Engineer: How does a nanobody grip a patch crowded with positively charged arginines and lysines, yet broken up by acidic side chains and exposed backbone? That is the problem on this dual specificity protein phosphatase family protein from Chloroflexota.

The target sequence is: MCAKGQNLLAWVEERLYAAGGEHIPATWADFADSTGIGAILHLSGGGPEPFLGPTPRRFLWLRVEDEKLAGMEDRRLAAEFIHASLEAGEKVLLHSTEGRHRTRWAYVAYGLYVGRKLSRVLREAAEKPWLAPYHTDRDLWRAFQEHSKAVRLN

The starting nanobody is: QVQLVESGGGSVQAGGSLRLSCAASGVTISNLFMGWFRQAPGKQREFVAAIEPDGDSTYYADSVKGRFTITRDNAKNTMYLQMDSLKPEDTAVYYCNADDESNDNPDSDYWGQGTQVTVSS

In silico complex, binder last:
């Protein structure tokens, strides 16, 4: 449930958050102070909104407008950024226009990257704060899972 | 004591064929997601092929699609990789992998020790 007409900050899991809306870049200094978030994965097809105030300690912009067109490299970069930021002790924000579909895409990429099972991560992407069916191409995710497994030291 | 043991590797001329086997013990493969990976000298390990427990859904790296075929024989508790039209670029140590997708533990997969495939021009 969101406040009227606003995309609210949603807790996904420990130190990992999802949100949408243009107000976060416009109020970044106050937002960062109030939440303690220091890392942003920004998912936008156009250009990133300017984040007003102090530069986030960690920032990655990925030009992802439609997840169906995002490739293996985009998935890897998203997952690596989230993982490295969490390992550095940061709180991480997954940010897109509405904070719904592309933030789930990023969450799934991260989960597979760290070795979570595909069925679990897809289930969580439908049940977490988004609480909506996640329509995605399972074969593309299976390919990413196998690529990640190949490079993961076990 | 789960073990995956690869066999069937060896040396072959370009254009030739090999069939790799992955025999499992200590675990029944009928419900496992199974796959083949390879690592060439000085290169990062890469995905080759995978097969769902149902046996009908298979996945292949682009570099091997149309030349390699993954299959499973649950009665023999063994997975296979048929490699046809082999190229020198296929030279690598090949590893089998098995993963219990019903077990949410991320460390639940198993790896074999590898078998060498060498394709000479």
């Amino acid at each position: 449930m969101c406040a009227k007409g606003q995309n609210l900050l949603a807790w996904v899991e420990e130190r990992l958050y999802a949100a949408g809306g243009e107000h976060i870049p416009a109020t970044w200094a106050d937002f960062a102070d109030s939440t303690g978030i220091g890392a942003i994965l920004h998912l936008s097809g156009g250009g990133p909104e300017p984040f007003l105030g102090p530069t986030p300690r960690r920032f990655l912009w990925l030009r992802v407008e439609d997840e169906k067109l995002a490739g293996m490299e985009d998935r890897r970069l998203a997952a690596e950024f989230i993982h490295a930021s969490l390992e550095a002790g940061e709180k991480v924000l997954l940010h897109s226009t509405e904070g719904r579909h592309r933030t789930r895409w990023a969450y799934v990429a991260y989960g597979l990257y760290v070795g979570r099972k595909l069925s679990r991560v897809l289930r969580e992407a439908a049940e977490k704060p988004w609480l909506a069916p996640y329509h995605t191409d399972r074969d593309l995710w299976r390919a990413f899972q196998e690529h990640s497994k190949a490079v993961r030291l076990n | 004591q789960v073990q995956l043991v690869e066999s069937g590797g060896g040396s072959v001329q370009a254009g030739g064929s090999l069939r790799l086997s992955c025999a499992a013990s200590g675990v029944t493969i009928s419900n496992l997601f199974m796959g083949w990976f390879r690592q060439a000298p000085g290169k990062q390990r890469e995905f080759v092929a995978a097969i769902e427990p149902d046996g009908d859904s298979t996945y292949y790296a682009d570099s091997v699609k149309g030349r390699f075929t993954i299959t499973r024989d649950n009665a023999k508790n063994t997975m296979y990789l048929q490699m046809d039209s082999l190229k020198p670029e296929d030279t690598a140590v090949y590893y089998c992998n098995a993963d219990d997708e019903s077990n949410d533990n991320p460390d639940s997969d198993y790896w074999g020790q590898g078998t060498q495939v060498t394709v000479s021009s």

Analyst: All structures and binding outcomes here are computed, not measured. Numbering is sequential along each chain, not an antibody scheme. Among the residues we discuss, those numbered 112 and above are the target's, and the rest are the binder's. The best design so far is the incumbent.

Engineer: The first trial changes aspartate 104 to glutamate in CDR3, where the aspartate grazes the target's Lys117 and Arg120. Does that tend to improve or spoil binding?

Analyst: It improves predicted binding and becomes the incumbent. Glu104 rests against Arg120 and forms a salt bridge with Arg123, probably thanks to its extra methylene. Asp100 and Asn103 also gain backbone hydrogen bonds with Lys117.

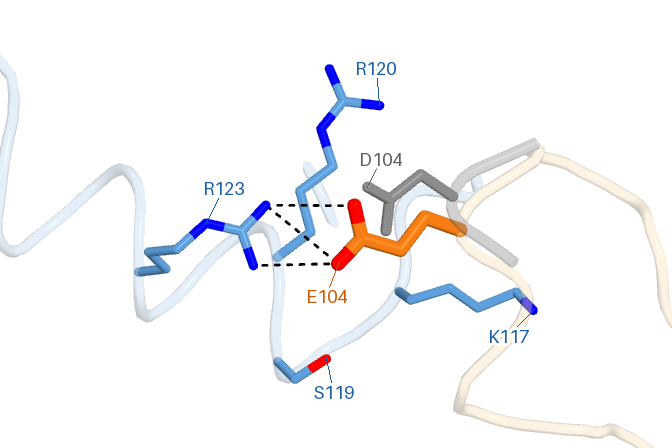
Aspartate 104 to glutamate near Lys117, Arg120 and Arg123, with the old side chain gray, the new one orange and target residues blue. The close-ups each come from a single predicted structure, whose polar contacts are dashed; the text follows the consensus of the predictions, so the two can differ.

Engineer: Next come glutamate 101 to aspartate and asparagine 103 to aspartate, both in CDR3. Glu101 pairs with Arg142, and Asn103 has that bond to Lys117. True or false: this binds less well than the incumbent.

Analyst: True, far less well by prediction. No reliable binding arrangement emerges. A shorter acid may not reach Arg142, but either change could be responsible.

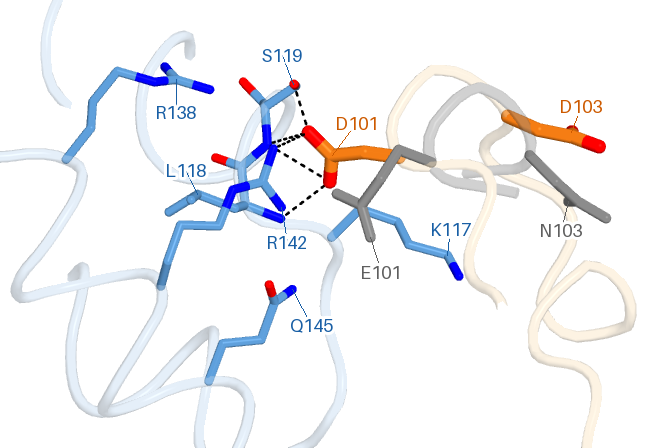
Glutamate 101 to aspartate and asparagine 103 to aspartate, with Lys117, Ser119 and Arg142.

Engineer: Any benefit from asparagine 105 to aspartate with proline 106 to aspartate? In CDR3, Asn105 brushes Lys117, while Pro106 skims Gly115 and Arg120.

Analyst: None, the pair is a large predicted liability. Both aspartates make only glancing contacts. They may crowd an already acidic loop without finding partners.

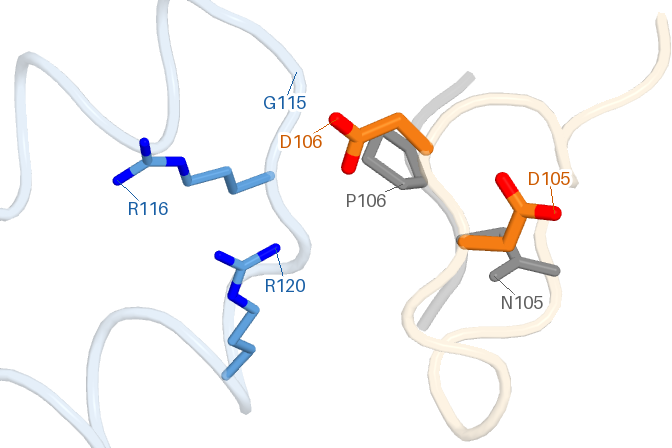
Asparagine 105 to aspartate and proline 106 to aspartate, with Gly115, Arg116 and Arg120.

Engineer: What about aspartate 99 to tyrosine with glutamate 101 to arginine? Asp99, in CDR3, forms salt bridges with Lys117 and Lys149, and Glu101 with Arg142.

Analyst: Predicted binding suffers badly, and the placement becomes uncertain. Removing both acids and adding a positive charge probably clashes with this basic surface.

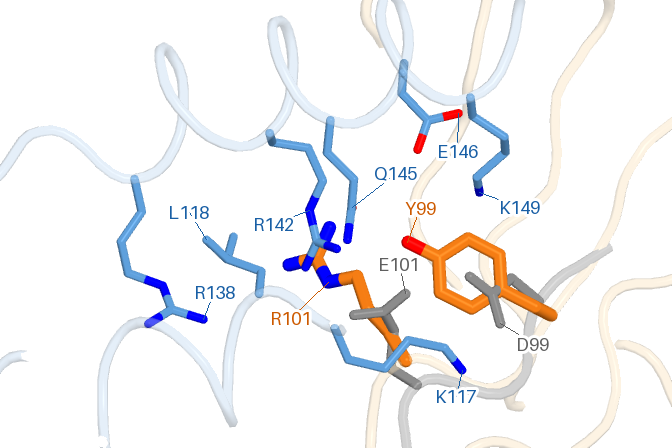
Aspartate 99 to tyrosine and glutamate 101 to arginine, laid onto the earlier pose beside Lys117, Arg142 and Lys149.

Engineer: Take asparagine 103 to aspartate, at the Lys117 hydrogen bond, with proline 106 to aspartate, at the edge of Gly115 and Arg120. True or false: binding weakens.

Analyst: True, in the model. Asp106 gains a salt bridge with Arg120, but Asp103 loses the hydrogen bond and Asp107 loses its pairing with Arg152. The new bridge apparently cannot cover those losses.

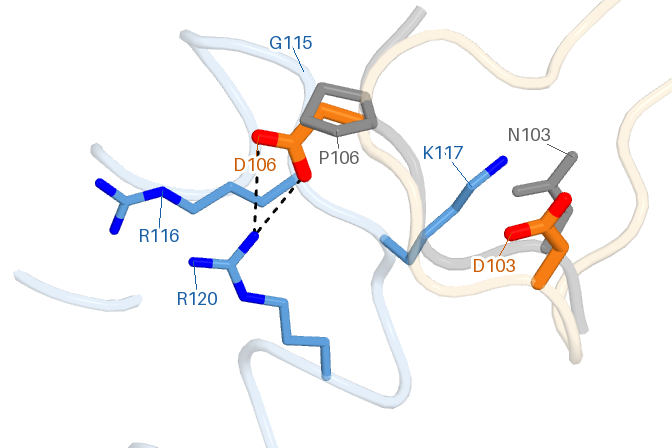
Asparagine 103 to aspartate and proline 106 to aspartate, with Arg116, Lys117 and Arg120.

Engineer: Any gain from proline 106 to arginine with aspartate 107 to tyrosine? The proline makes little contact, while Asp107, also in CDR3, pairs with Arg152.

Analyst: No predicted benefit or harm, so the incumbent stays. Both new residues hydrogen-bond to Val114's backbone and lie against Val114 and Gly115. Arg106 also meets Arg116, and Tyr107 meets Arg152. These gains may offset losing the salt bridge and Ala50's contact with Glu146.

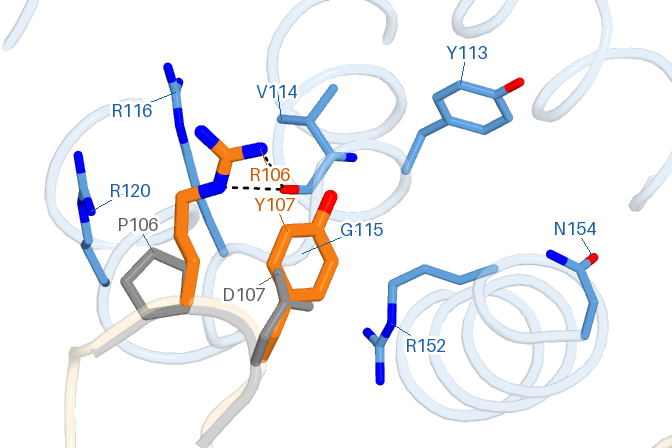
Proline 106 to arginine and aspartate 107 to tyrosine, with Val114, Gly115, Arg116 and Arg152.

Engineer: Does glutamate 104 to aspartate with asparagine 105 to aspartate help or hurt? Glu104 engages Arg120 and Arg123, and Asn105 brushes Lys117.

Analyst: It hurts predicted binding. Asp104 keeps both arginine contacts and Asp105 stays peripheral, so reach alone cannot explain position 104. Asp100 and Asn103 lose their bonds to Lys117, and Asp107 its bridge to Arg152, suggesting that the loop sits less well.

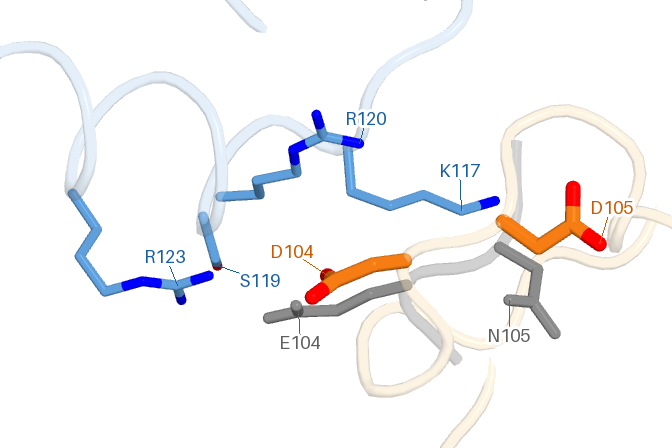
Glutamate 104 to aspartate and asparagine 105 to aspartate, with Lys117, Arg120 and Arg123.

Engineer: In CDR2, Tyr59 hydrogen-bonds to Asp139 and leans on it and Arg142. True or false: tyrosine 59 to glutamine weakens binding.

Analyst: True, and the predicted loss is large. Gln59 keeps only the Arg142 contact. Nearby, Glu52 loses its bridge to Arg142 and Phe33 its contact with Glu146, so the ring may help organize this patch.

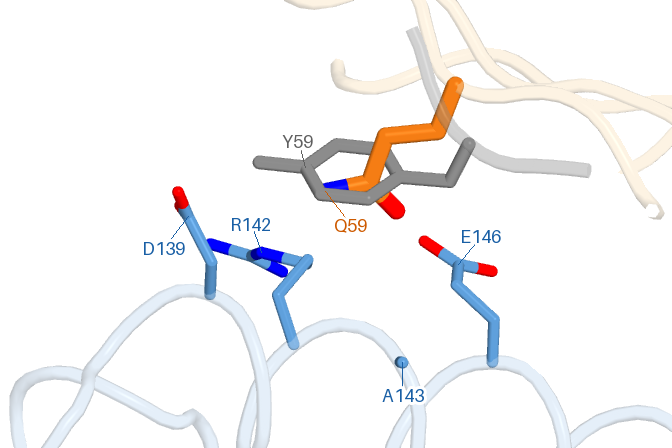
Tyrosine 59 to glutamine, with Asp139, Arg142 and Glu146.

Engineer: Any benefit from tyrosine 59 to glutamine combined with aspartate 107 to leucine? The old residues engage Asp139 and Arg142, and Arg152, respectively.

Analyst: Yes, a predicted benefit, and both enter the incumbent. Leu107 nestles against Gly115 and Arg152, with a backbone-to-backbone hydrogen bond to Gly115. Gln59 bonds to Asp139's backbone, although Glu52 leaves Arg142 and sits near the like-charged Asp139. Since glutamine alone fares badly, leucine makes the difference, probably by fitting snugly against the target's loop.

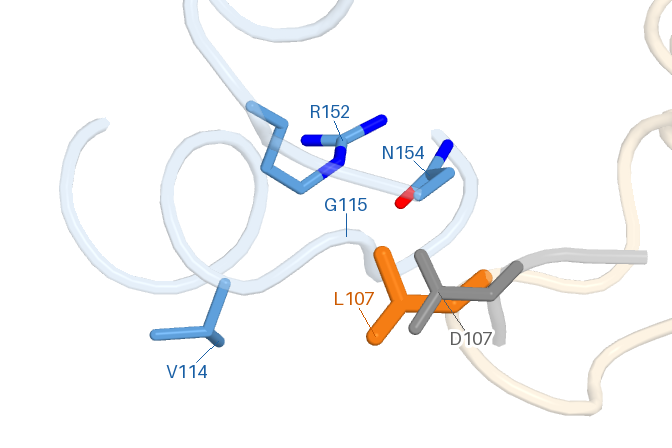
Aspartate 107 to leucine, with Val114, Gly115 and Arg152.

Engineer: How does glutamate 52 to valine with aspartate 100 to proline affect binding? Glu52, in CDR2, is near Asp139, and Asp100, in CDR3, has a backbone bond with Lys117.

Analyst: It sharply spoils the prediction, leaving no trustworthy complex. Proline may distort CDR3 and outweigh any relief from repulsion, though neither change appears alone.

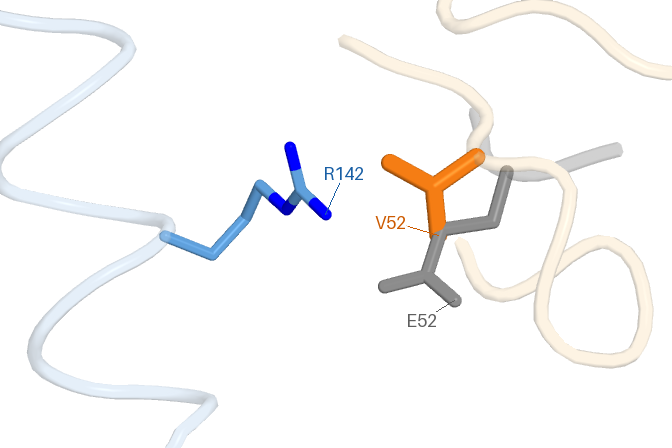
Glutamate 52 to valine, laid onto the earlier pose beside Arg142.

Engineer: Now proline 106 to lysine with leucine 107 to tyrosine. Pro106 skims the Val114 to Arg116 stretch, and Leu107 holds Gly115 and Arg152. True or false: this falls behind the incumbent.

Analyst: True, predicted binding drops. Lys106 lies against Arg116, while Tyr107 keeps the packing but trades the Gly115 hydrogen bond for one to Val114's backbone. That trade or the adjacent positive charges may cost more than a new bridge between Asp109 and Arg152 returns.

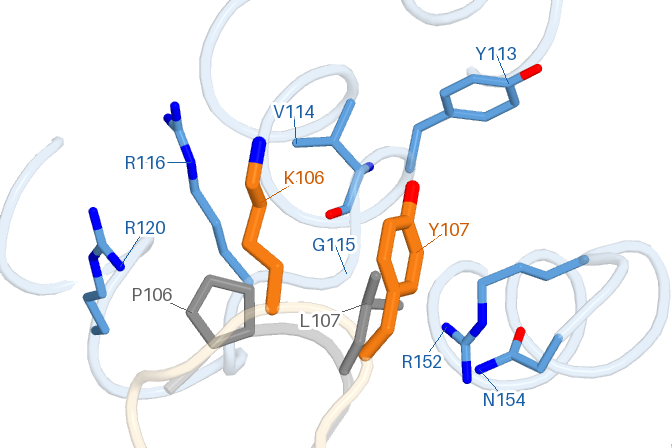
Proline 106 to lysine and leucine 107 to tyrosine, with Val114, Gly115, Arg116 and Arg152.

Engineer: Any advantage in glutamate 101 to glycine with proline 106 to tyrosine? Glu101 now hydrogen-bonds to Leu118 and Ser119 besides pairing with Arg142, while Pro106 remains peripheral.

Analyst: None, it is a predicted liability. The binder shifts, and Tyr106 makes broad contact, including Leu112, Gln145 and Lys149. But Gly101 only grazes Lys117, and framework Arg45 loses its bonds to the backbone of Lys149 and Ala150. The ring seemingly cannot replace those anchors.

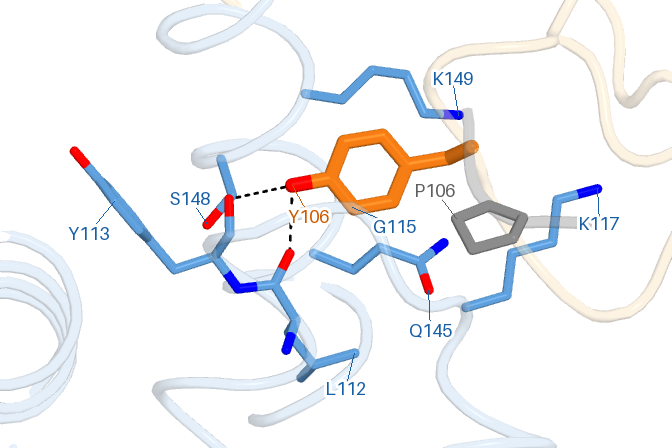
Proline 106 to tyrosine, with the old binder laid onto the new pose near Leu112, Gln145 and Lys149.

Engineer: Is aspartate 99 to glutamine with leucine 107 to tyrosine helpful or harmful? Asp99 bridges Lys117 and Lys149, and Leu107 sits on Gly115 and Arg152.

Analyst: Very harmful in the prediction, with no dependable pose. Tyr107 is accommodated in other variants, so the lost charge at 99 is the likelier cause.

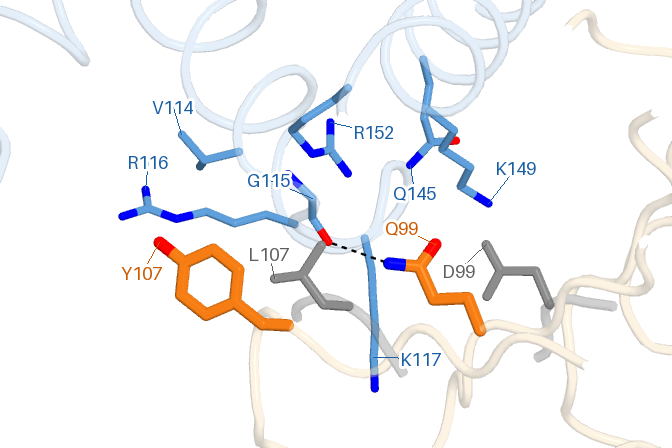
Aspartate 99 to glutamine and leucine 107 to tyrosine, with Gly115, Lys117, Lys149 and Arg152.

Engineer: Consider glutamine 59 to arginine with asparagine 105 to leucine. Gln59 touches Asp139's backbone and Arg142, and Asn105 brushes Lys117. True or false: binding declines.

Analyst: False, it is predicted to bind better, and both changes carry forward. Arg59 forms a salt bridge with Glu146 despite lying against the like-charged Arg142, and Glu52 no longer crowds Asp139. Leu105 makes little contact, so the bridge is a plausible explanation, but the changes are not separated.

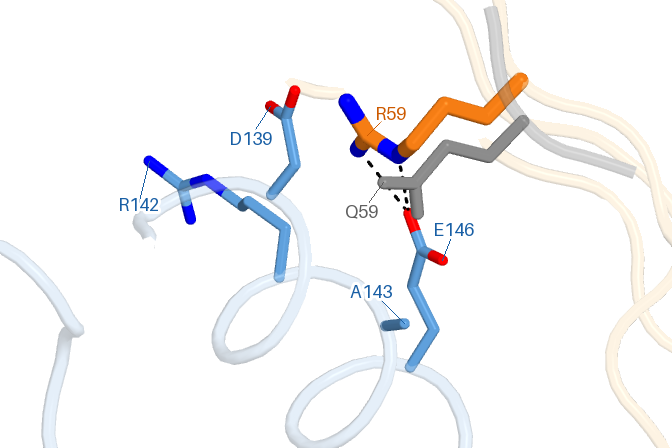
Glutamine 59 to arginine, with Asp139, Arg142 and Glu146.

Engineer: Any benefit from phenylalanine 33 to isoleucine with aspartate 99 to asparagine? Phe33, in CDR1, rests on Arg142, and Asp99 holds the two lysines.

Analyst: None, the predicted loss is severe and the placement unresolved. Asparagine keeps aspartate's shape without its charge, and isoleucine lacks a flat face for arginine. Either could matter.

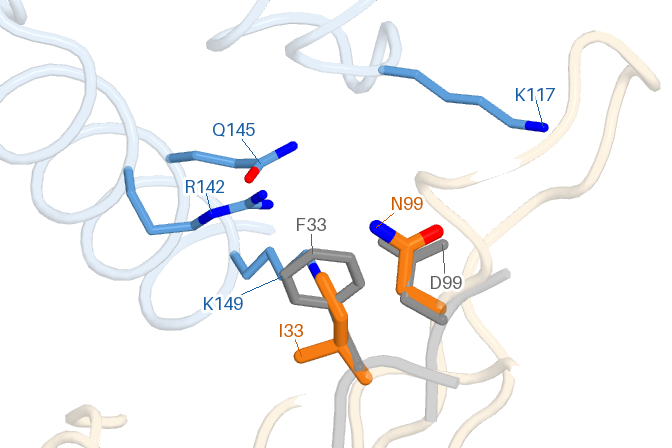
Phenylalanine 33 to isoleucine and aspartate 99 to asparagine, with Lys117, Arg142 and Lys149.

Engineer: Does aspartate 99 to tyrosine alone, between Lys117 and Lys149, improve or spoil binding?

Analyst: It greatly spoils predicted binding, and no convincing complex forms. This isolates position 99. Together with the glutamine and asparagine variants, it suggests that the lysines need a negative partner.

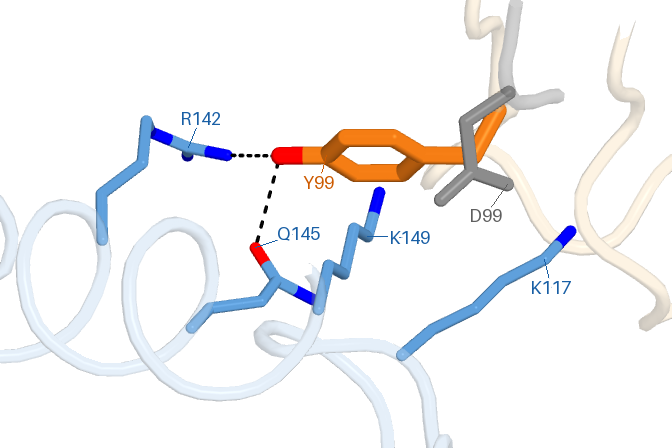
Aspartate 99 to tyrosine, with Lys117, Gln145 and Lys149.

Engineer: Take glutamate 101 to isoleucine with asparagine 103 to aspartate. Glu101 engages Leu118, Ser119 and Arg142, and Asn103 bonds with Lys117. True or false: binding suffers.

Analyst: True, heavily by prediction, and the model cannot place the binder reliably. Isoleucine cannot supply glutamate's polar bonds, though Asp103 may share the blame.

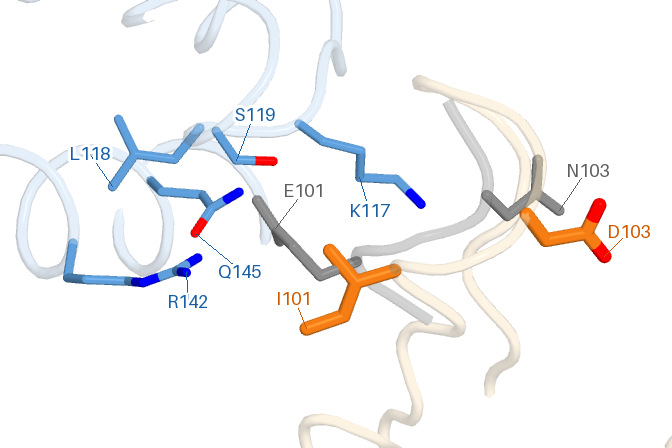
Glutamate 101 to isoleucine and asparagine 103 to aspartate, laid onto the earlier pose near Lys117, Ser119 and Arg142.

Engineer: Which design is best overall?

Analyst: The one with Arg59, Glu104, Leu105 and Leu107. It is predicted to bind far better than the start, with a confidently modelled interface.

Its sequence is: QVQLVESGGGSVQAGGSLRLSCAASGVTISNLFMGWFRQAPGKQREFVAAIEPDGDSTRYADSVKGRFTITRDNAKNTMYLQMDSLKPEDTAVYYCNADDESNELPLSDYWGQGTQVTVSS

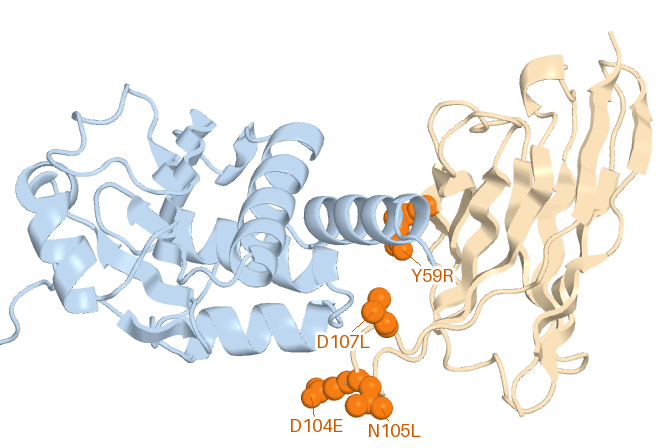
The final complex, with the target pale blue, the binder pale orange and the changed side chains as orange spheres.

Engineer: So what does this target want from a binder?

Analyst: The predictions favor precisely placed acids: Asp99 between Lys117 and Lys149, Glu104 toward Arg123, and Glu101 at Ser119 and Arg142, although 101 is never changed alone. They favor leucine at 107 against Gly115 and Arg152, and a design with Arg59 reaching Glu146. Phe33 covers Arg142, while framework Phe37, Arg45, Phe47 and Trp111 hold the helix around Glu146 to Ala150, a support these changes do not directly test.

They disfavor removing the charge at 99 or adding acids indiscriminately, since every variant with aspartate at 103, 105 or 106 falls behind. Even on this basic surface, a negative charge seems to pay only where it meets a partner without disturbing the loop's other contacts.